# A nanobody against a DUF4160 domain-containing protein

A glutamate stands out among the valines, alanines and leucine of a helix in the target, a DUF4160 domain-containing protein from Longimicrobium sp. This helix, a neighbouring loop and a strand formed the site for a 125-residue nanobody. All structures and binding outcomes here came from computer prediction, not measurement.

Target sequence: MPVIIREGSWRIWIHTDDHGRPHVHVYRRGARAKILLPTAGAPAGVLSRRAMTDRDAVAAVALVEVYAEELMSAWRRIHGLSETD

Starting nanobody: QVQLQESGGGLVQAGGSLRLSCAASGRTSDLIIVGWFRQAPGKEREFVAAIIFIIDIAKYVDSVKGRFTISRDNSKNTVYLEMNSLKPEDTAVYYCGAVDYYSHGFRYPEGYDYWGQGTQVTVSS

Folding the sequences together gives this model.
């Protein structure tokens, strides 16, 4: 599974077998989180996290917001959805 | 409740360098993004660079990569844009903007809550 975004110690992945609302997996030094991609009227949000401090979770959400357009495009491409969904 | 003031603009020959400063005052502890935009005569305001504080990332428009560097003062409240290898195409009014909540995109002026008054950069051939 390719790393979609690399920023310093941060890695963002999109899993090919995930379903439901668009989300990404964010990793840093053994910490991990699932983060919902932002949609119209709703910012990115944490679905779950493991071994991640509150500060790192805020940073992970900010990182997803920074790359939101790229991540949504990649999500749609990987799961076969149109850009208009 | 946040005020921004740019400085450091001026006239410089092609190939030259300038450093712009964006000084922030007021309730600056909540700022998460500071960005630089520019507007040339007859053109729309365009993204140049941004620094995202909480994750310490800088992003640039492709046309300035390798020439411009955005950074901040460790003592707080000032963001710099170092501009090297300047070209006549870089001539514009440069604006800094700031965000204290998550926005839809750091590349779009509409996502910024606070703006400075602008500083003119003129690059002669």
């Amino acid at each position: 599974m390719p790393v979609i975004i690399r920023e310093g110690s941060w890695r963002i992945w999109i899993h090919t077998d995930d379903h439901g609302r668009p989300h990404v997996h964010v990793y840093r030094r053994g910490a991990r989180a699932k983060i919902l991609l932002p949609t119209a009227g709703a910012p990115a949000g944490v679905l779950s996290r493991r071994a991640m401090t509150d500060r790192d979770a805020v940073a992970a959400v900010a990182l997803v917001e920074v790359y939101a357009e790229e991540l949504m495009s990649a999500w749609r491409r990987i799961h076969g959805l149109s850009e208009t969904d | 409740q946040v005020q921004l003031q740019e400085s450091g603009g001026g006239l410089v020959q092609a190939g030259g360098s300038l450093r712009l400063s964006c000084a922030a005052s007021g309730r600056t502890s909540d700022l998460i993004i500071v960005g630089w935009f520019r507007q040339a005569p007859g053109k729309e305001r365009e993204f140049v660079a941004a620094i995202i504080f909480i994750i310490d990332i800088a992003k640039y428009v492709d046309s300035v990569k390798g020439r411009f560097t955005i950074s901040r003062d460790n003592s707080k409240n000032t963001v710099y844009l170092e501009m090297n290898s300047l070209k006549p195409e870089d001539t514009a009014v440069y604006y800094c903007g700031a965000v204290d909540y998550y926005s839809h995109g750091f590349r779009y002026p509409e996502g910024y809550d606070y703006w400075g008054q602008g500083t003119q950069v003129t690059v002669s051939s």

Numbering is sequential along each chain, not by an antibody scheme. Initially, the nanobody's CDR2 rested Ile54 on the target's Val58 and Ala59, Ile55 on Ala59, Ala62 and Leu63, and Ile57 on the strand residue Glu7. In CDR3, Tyr102 lay against the target's Val61 and Ala62, and Phe106 against Val66. Every replacement below was in the nanobody, and the starting design was the first running best.

## I52V, I57Y and F106M

With I52V, I57Y and F106M, predicted affinity was lower. The nanobody's Ile52 had grazed the target's Val66, Phe106 had packed against it, and Ile57 had met Glu7. The candidate had no reliable pose, and the three effects could not be separated.

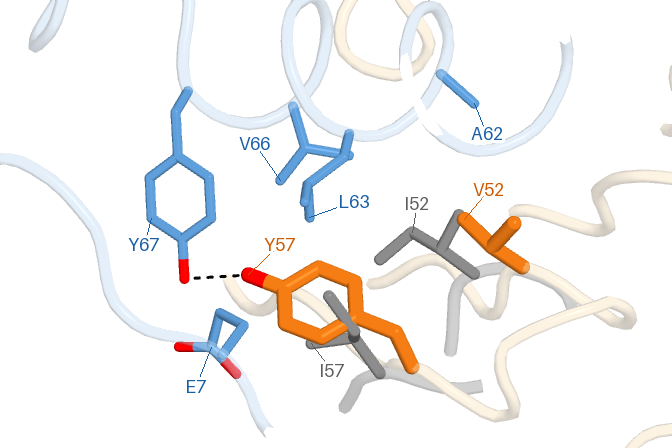
I57Y and I52V near target Glu7, Val66 and Tyr67, with old side chains gray, new ones orange and target residues blue. Throughout, dashed lines are the polar contacts of just the one model drawn; the description keeps to bonds found in a majority of the models.

## F106L

F106L gave a poorer predicted binder, again without a dependable pose. Leucine is hydrophobic too, so the size or flat face of the ring probably mattered against the target's Val66.

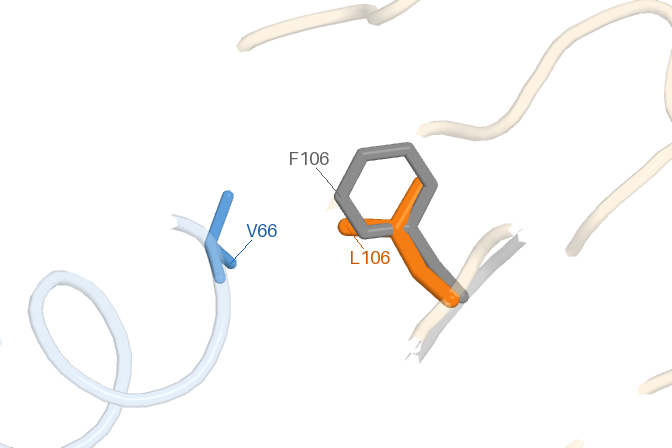
F106L laid onto the earlier design's pose, beside target Val66.

## S103R and F106V

Computed binding went down with S103R and F106V, and the complex was uncertain. The nanobody's Ser103 had lacked a steady partner, making the ring lost from the target's Val66 a plausible but unproven cause.

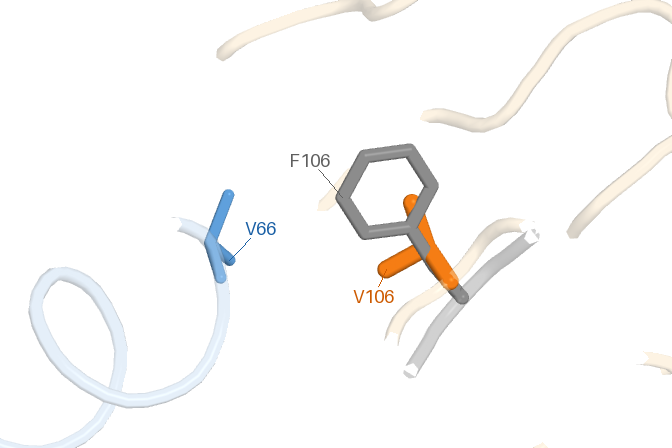
F106V laid onto the earlier design's pose, next to target Val66.

## Y102F

Y102F left predicted affinity about the same. The ring traded the target's Val61 for Glu65 while staying on Ala62, so the hydroxyl seemed dispensable at this stage. The starting design remained the running best.

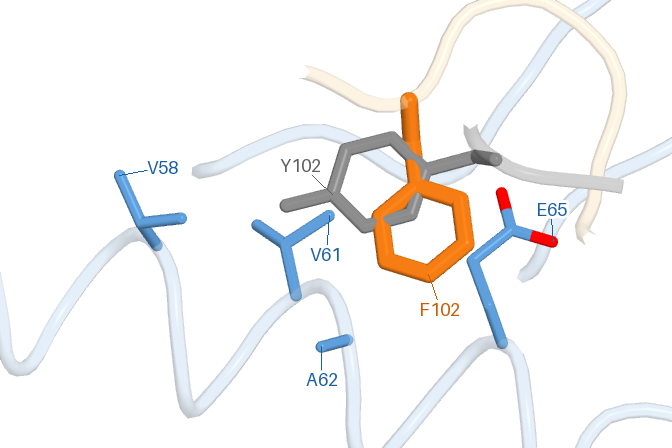
Y102F with target Val58, Val61, Ala62 and Glu65.

## I55A, K59M and S103N

The candidate carrying I55A, K59M and S103N was expected to be a weaker binder and could not be placed confidently. Of the three original residues, only Ile55 had held steady contacts. Alanine may have been too short to cover the target's Ala59, Ala62 and Leu63.

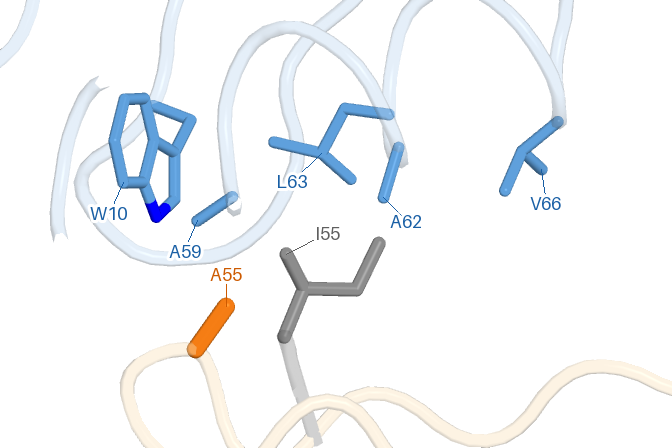
I55A facing target Ala59, Ala62 and Leu63.

## I57K, H104G and R107W

Together, I57K, H104G and R107W made a far better predicted binder, the new running best. Where isoleucine had merely packed on the target's Glu7, Lys57 added a salt bridge, a hydrogen bond to Tyr67 and packing on Val66 and Tyr67.

In CDR3, neither His104 nor Arg107 had found a steady partner. Now Gly104 skimmed the target, and Trp107 lay against its Pro38, Pro43 and Glu65, prolines being good partners for aromatic rings. The nanobody's Lys59 also gained a hydrogen bond to the Val66 backbone, and its Tyr102 gained one to Glu65. No single replacement could be credited.

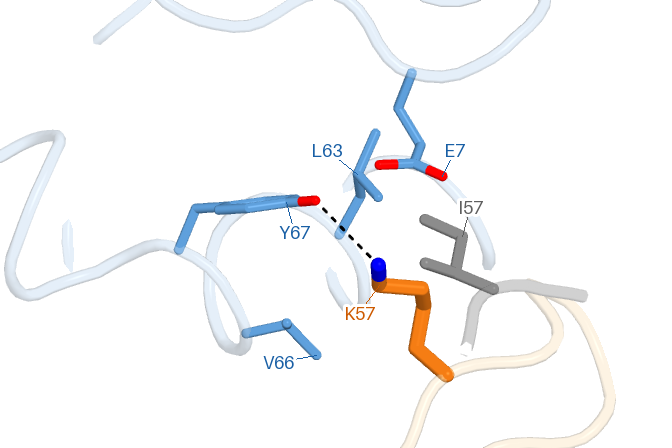
I57K among target Glu7, Leu63, Val66 and Tyr67.

## I52V and S103A

I52V with S103A lowered predicted affinity. Val52 brushed the target's Ala62 and Val66 as isoleucine had, while Ala103 lost only a faint touch on Ala44. These contacts did not explain the drop.

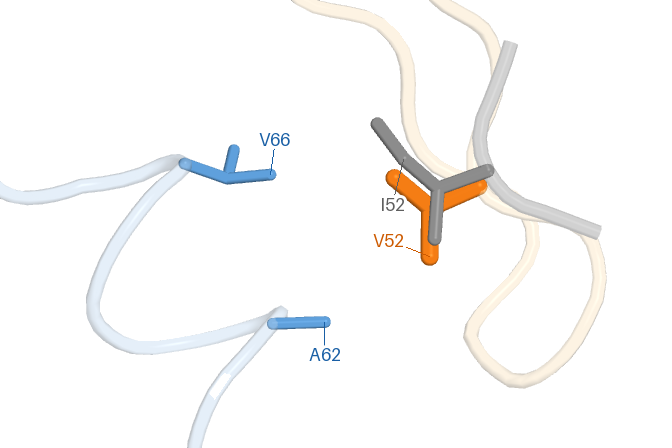
I52V near target Ala62 and Val66.

## G104Y

After G104Y, computed binding fell sharply. Glycine had lightly touched the target's Pro43, Val61 and Glu65, whereas tyrosine brushed only Pro43. Although the nanobody's Tyr102 gained Val61, its Gly105 lost a backbone hydrogen bond to Glu65, Trp107 left Pro38 and Lys57 left Val66. The bulky ring probably kept CDR3 from seating closely.

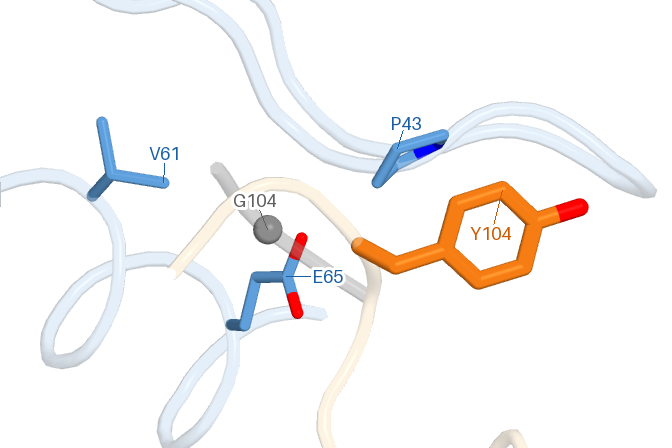
G104Y beside target Pro43, Val61 and Glu65.

## I54V

I54V produced a poorer predicted binder. Isoleucine had spanned the target's Arg55, Val58 and Ala59, but valine, one carbon shorter, kept only Ala59. That extra reach along the helix apparently counted.

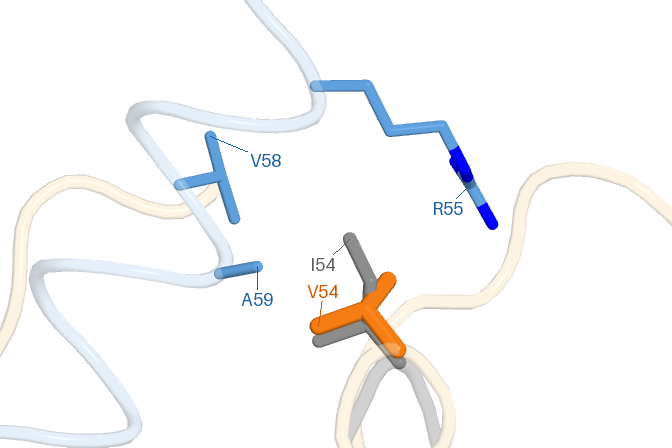
I54V with target Arg55, Val58 and Ala59.

## Y108L

Predicted affinity was higher with Y108L, which was carried forward. The nanobody's Tyr108 had hydrogen-bonded to the backbone of the target's Ala40, whereas leucine only grazed Ala40, Gly41 and Pro43. Trp107 took over the bond to Ala40, though Lys57 lost its packing on Val66. The smaller neighbour may have let the tryptophan settle against the loop.

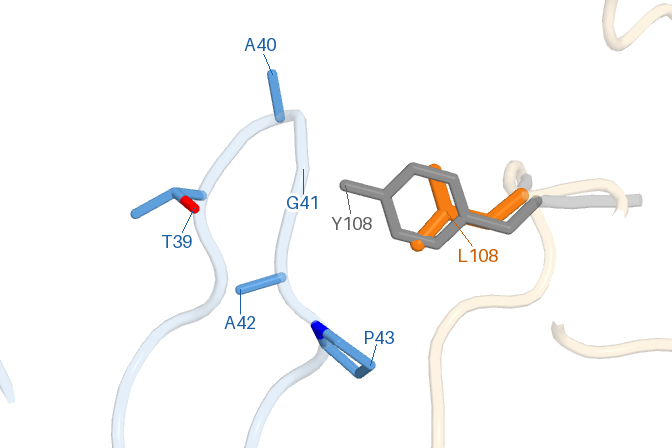
Y108L along the target loop from Thr39 to Pro43.

## I54Y, K57R and L108T

Combining I54Y, K57R and L108T gave a much poorer predicted binder with no trustworthy pose. Ile54 had packed on the target's helix, Lys57 had paired with Glu7, and Leu108 had skimmed the loop. Arginine kept the positive charge, but its effect could not be separated from the other two changes.

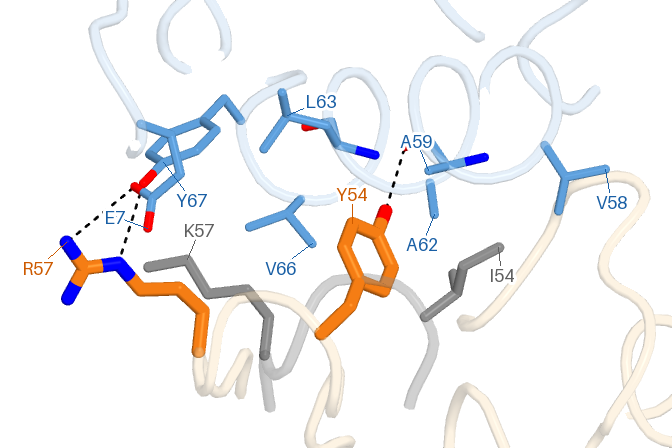
I54Y and K57R with target Glu7, Val58, Ala59, Val66 and Tyr67.

## I33V and A58T

With I33V and A58T, the candidate was expected to be a stronger binder and became the running best. Neither position, in CDR1 and CDR2 respectively, touched the target steadily before or after. An indirect effect on loop shape was possible, but contacts offered no explanation.

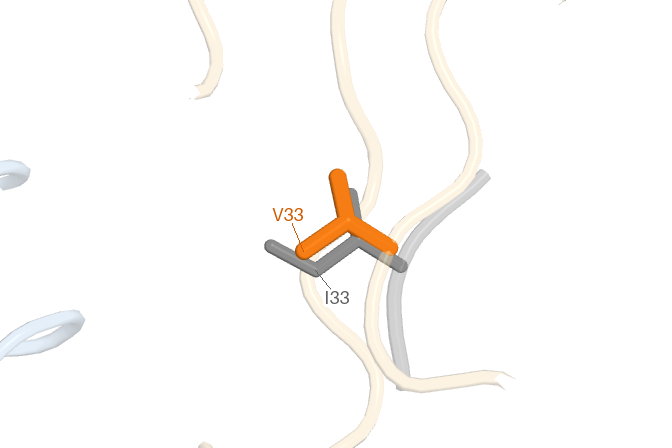
I33V, with no target residue close enough to be drawn.

## Y102E and G104A

Y102E and G104A sent computed binding far down. Tyr102 had packed on the target's Val58 and Ala62 and hydrogen-bonded to Glu65, while glutamate just grazed Val58. Ala104 kept only glycine's light touch on Pro43. Ring loss, repulsion from Glu65 and crowding at position 104 could each have contributed.

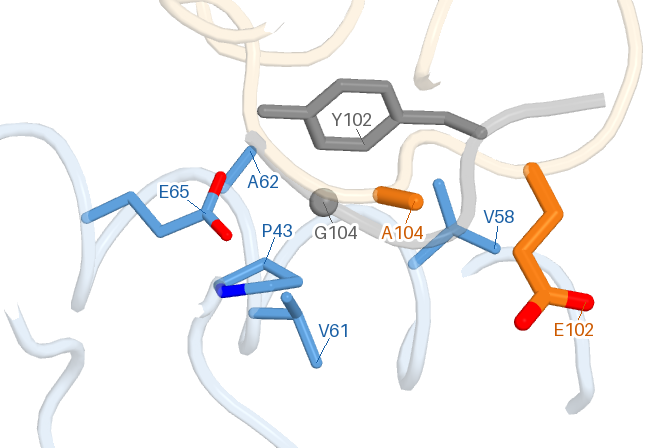
Y102E and G104A near target Pro43, Val58, Val61, Ala62 and Glu65.

## G105M

G105M was expected to be a weaker binder. Methionine kept glycine's backbone hydrogen bond to the target's Glu65 and added packing on Ala42 and Pro43, while Lys57 gained packing on Tyr67. However, the nanobody's Trp107 lost Pro43 and Leu108 lost Gly41, suggesting that the new side chain displaced more useful contacts.

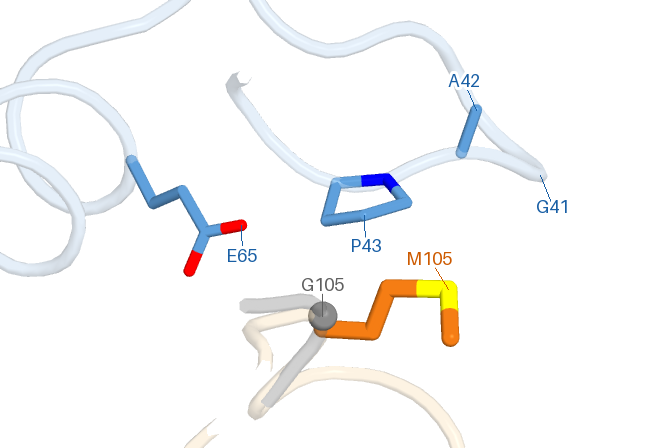
G105M with target Gly41, Ala42, Pro43 and Glu65.

## F106V

Predicted affinity was much lower with F106V alone. Phenylalanine had covered the target's Glu65 and Val66, but valine scarcely reached Glu65. The hydrogen bonds from the nanobody's Lys57 and Lys59 vanished, as did Leu108's packing on Gly41. The ring thus seemed to brace both CDR2 and CDR3, consistent with the earlier replacements here.

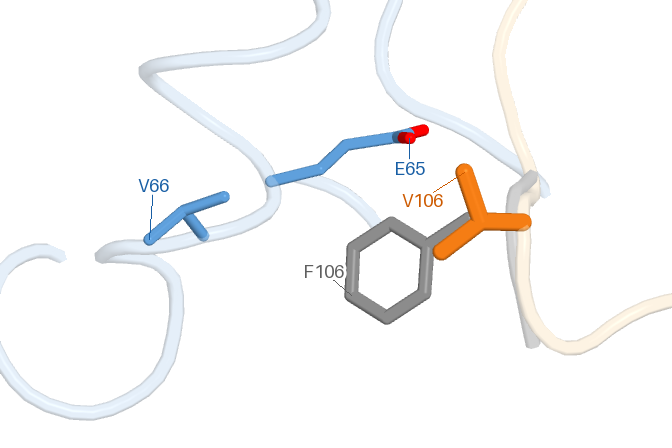
F106V opposite target Glu65 and Val66.

## K57H

Computed binding was essentially unchanged by K57H, and lysine stayed. Histidine lacked lysine's salt bridge to the target's Glu7 and its hydrogen bond to Tyr67, but hydrogen-bonded to Glu7 and packed on Glu7, Val66 and Tyr67. A polar partner with good packing apparently sufficed.

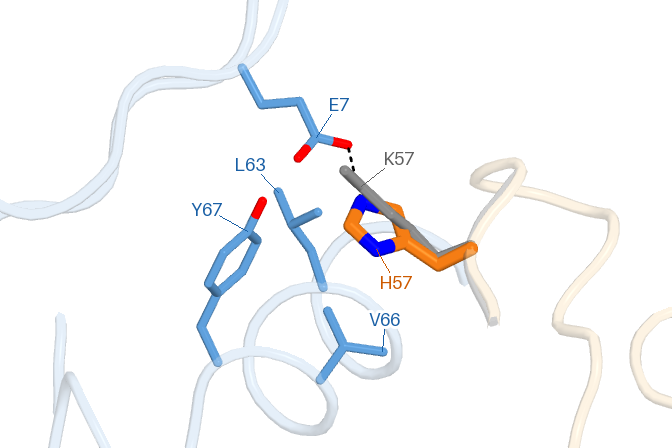
K57H among target Glu7, Leu63, Val66 and Tyr67.

## I54V, I55F and Y102F

The set I54V, I55F and Y102F made a poorer predicted binder. Val54 only brushed the helix, Phe55 gave up the target's Val66 for Glu7 and Trp10, and Phe102 lost Val58 and the hydrogen bond to Glu65. New packing by the nanobody's Ile32, Ile52 and Tyr101 came with losses at Lys57, Phe106 and Leu108. I54V had already lowered predicted affinity alone, so the other two could not be judged.

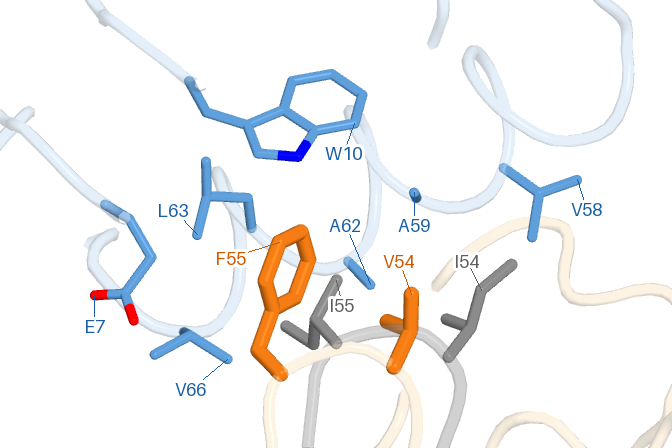
I55F and I54V with target Glu7, Trp10, Val58, Ala59, Leu63 and Val66.

## S103A

S103A alone made no real difference to predicted affinity and was not kept. Alanine, like serine, grazed the target's Pro43 and Ala44. This pointed to I52V as the likelier cause of the drop when the two were paired, although the running best had since changed.

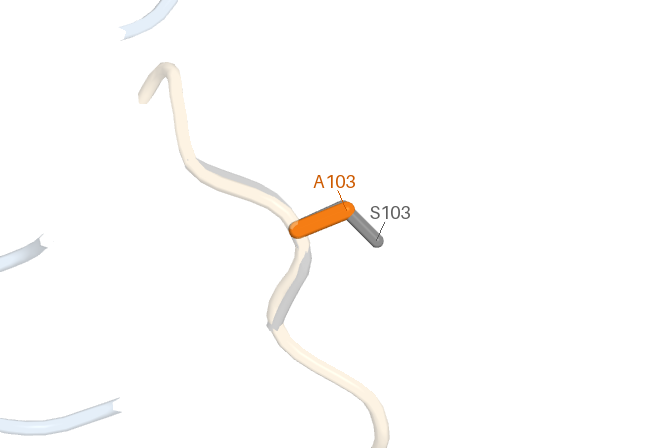
S103A, with no target residue near enough to be shown.

## The final design

The overall best carried I33V, I57K, A58T, H104G, R107W and Y108L. It was a far better predicted binder than the starting nanobody, with a confidently modelled interface.

Final nanobody: QVQLQESGGGLVQAGGSLRLSCAASGRTSDLIVVGWFRQAPGKEREFVAAIIFIIDKTKYVDSVKGRFTISRDNSKNTVYLEMNSLKPEDTAVYYCGAVDYYSGGFWLPEGYDYWGQGTQVTVSS

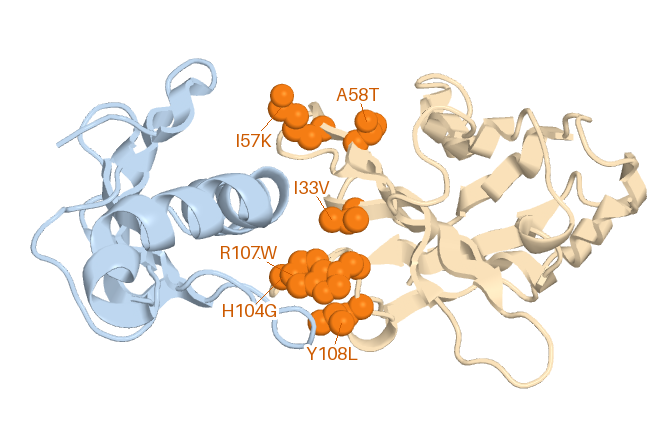
The whole final complex, with the target pale blue, the nanobody pale orange and side chains that differ from the start as orange spheres.

## What this target wants from a binder

Along the target's helix, the predictions favored hydrophobic coverage: isoleucines at nanobody positions 54 and 55, an aromatic ring at 102 and phenylalanine at 106, over Glu65 and Val66. Polar contacts framed this patch. The target's Glu7 accepted lysine or histidine at 57, its Glu65 bonded to Tyr102 and the Gly105 backbone, and its Val66 backbone bonded to Lys59.

Against the target's proline-bearing loop, the favored arrangement was tryptophan at 107 and leucine at 108, with glycines at 104 and 105 apparently letting CDR3 lie close. Position 103 tolerated serine or alanine. The predictions argued against shortening Ile54, giving up the ring at 106 or adding bulk at either glycine, and less firmly against valine at 52 or an acidic residue at 102.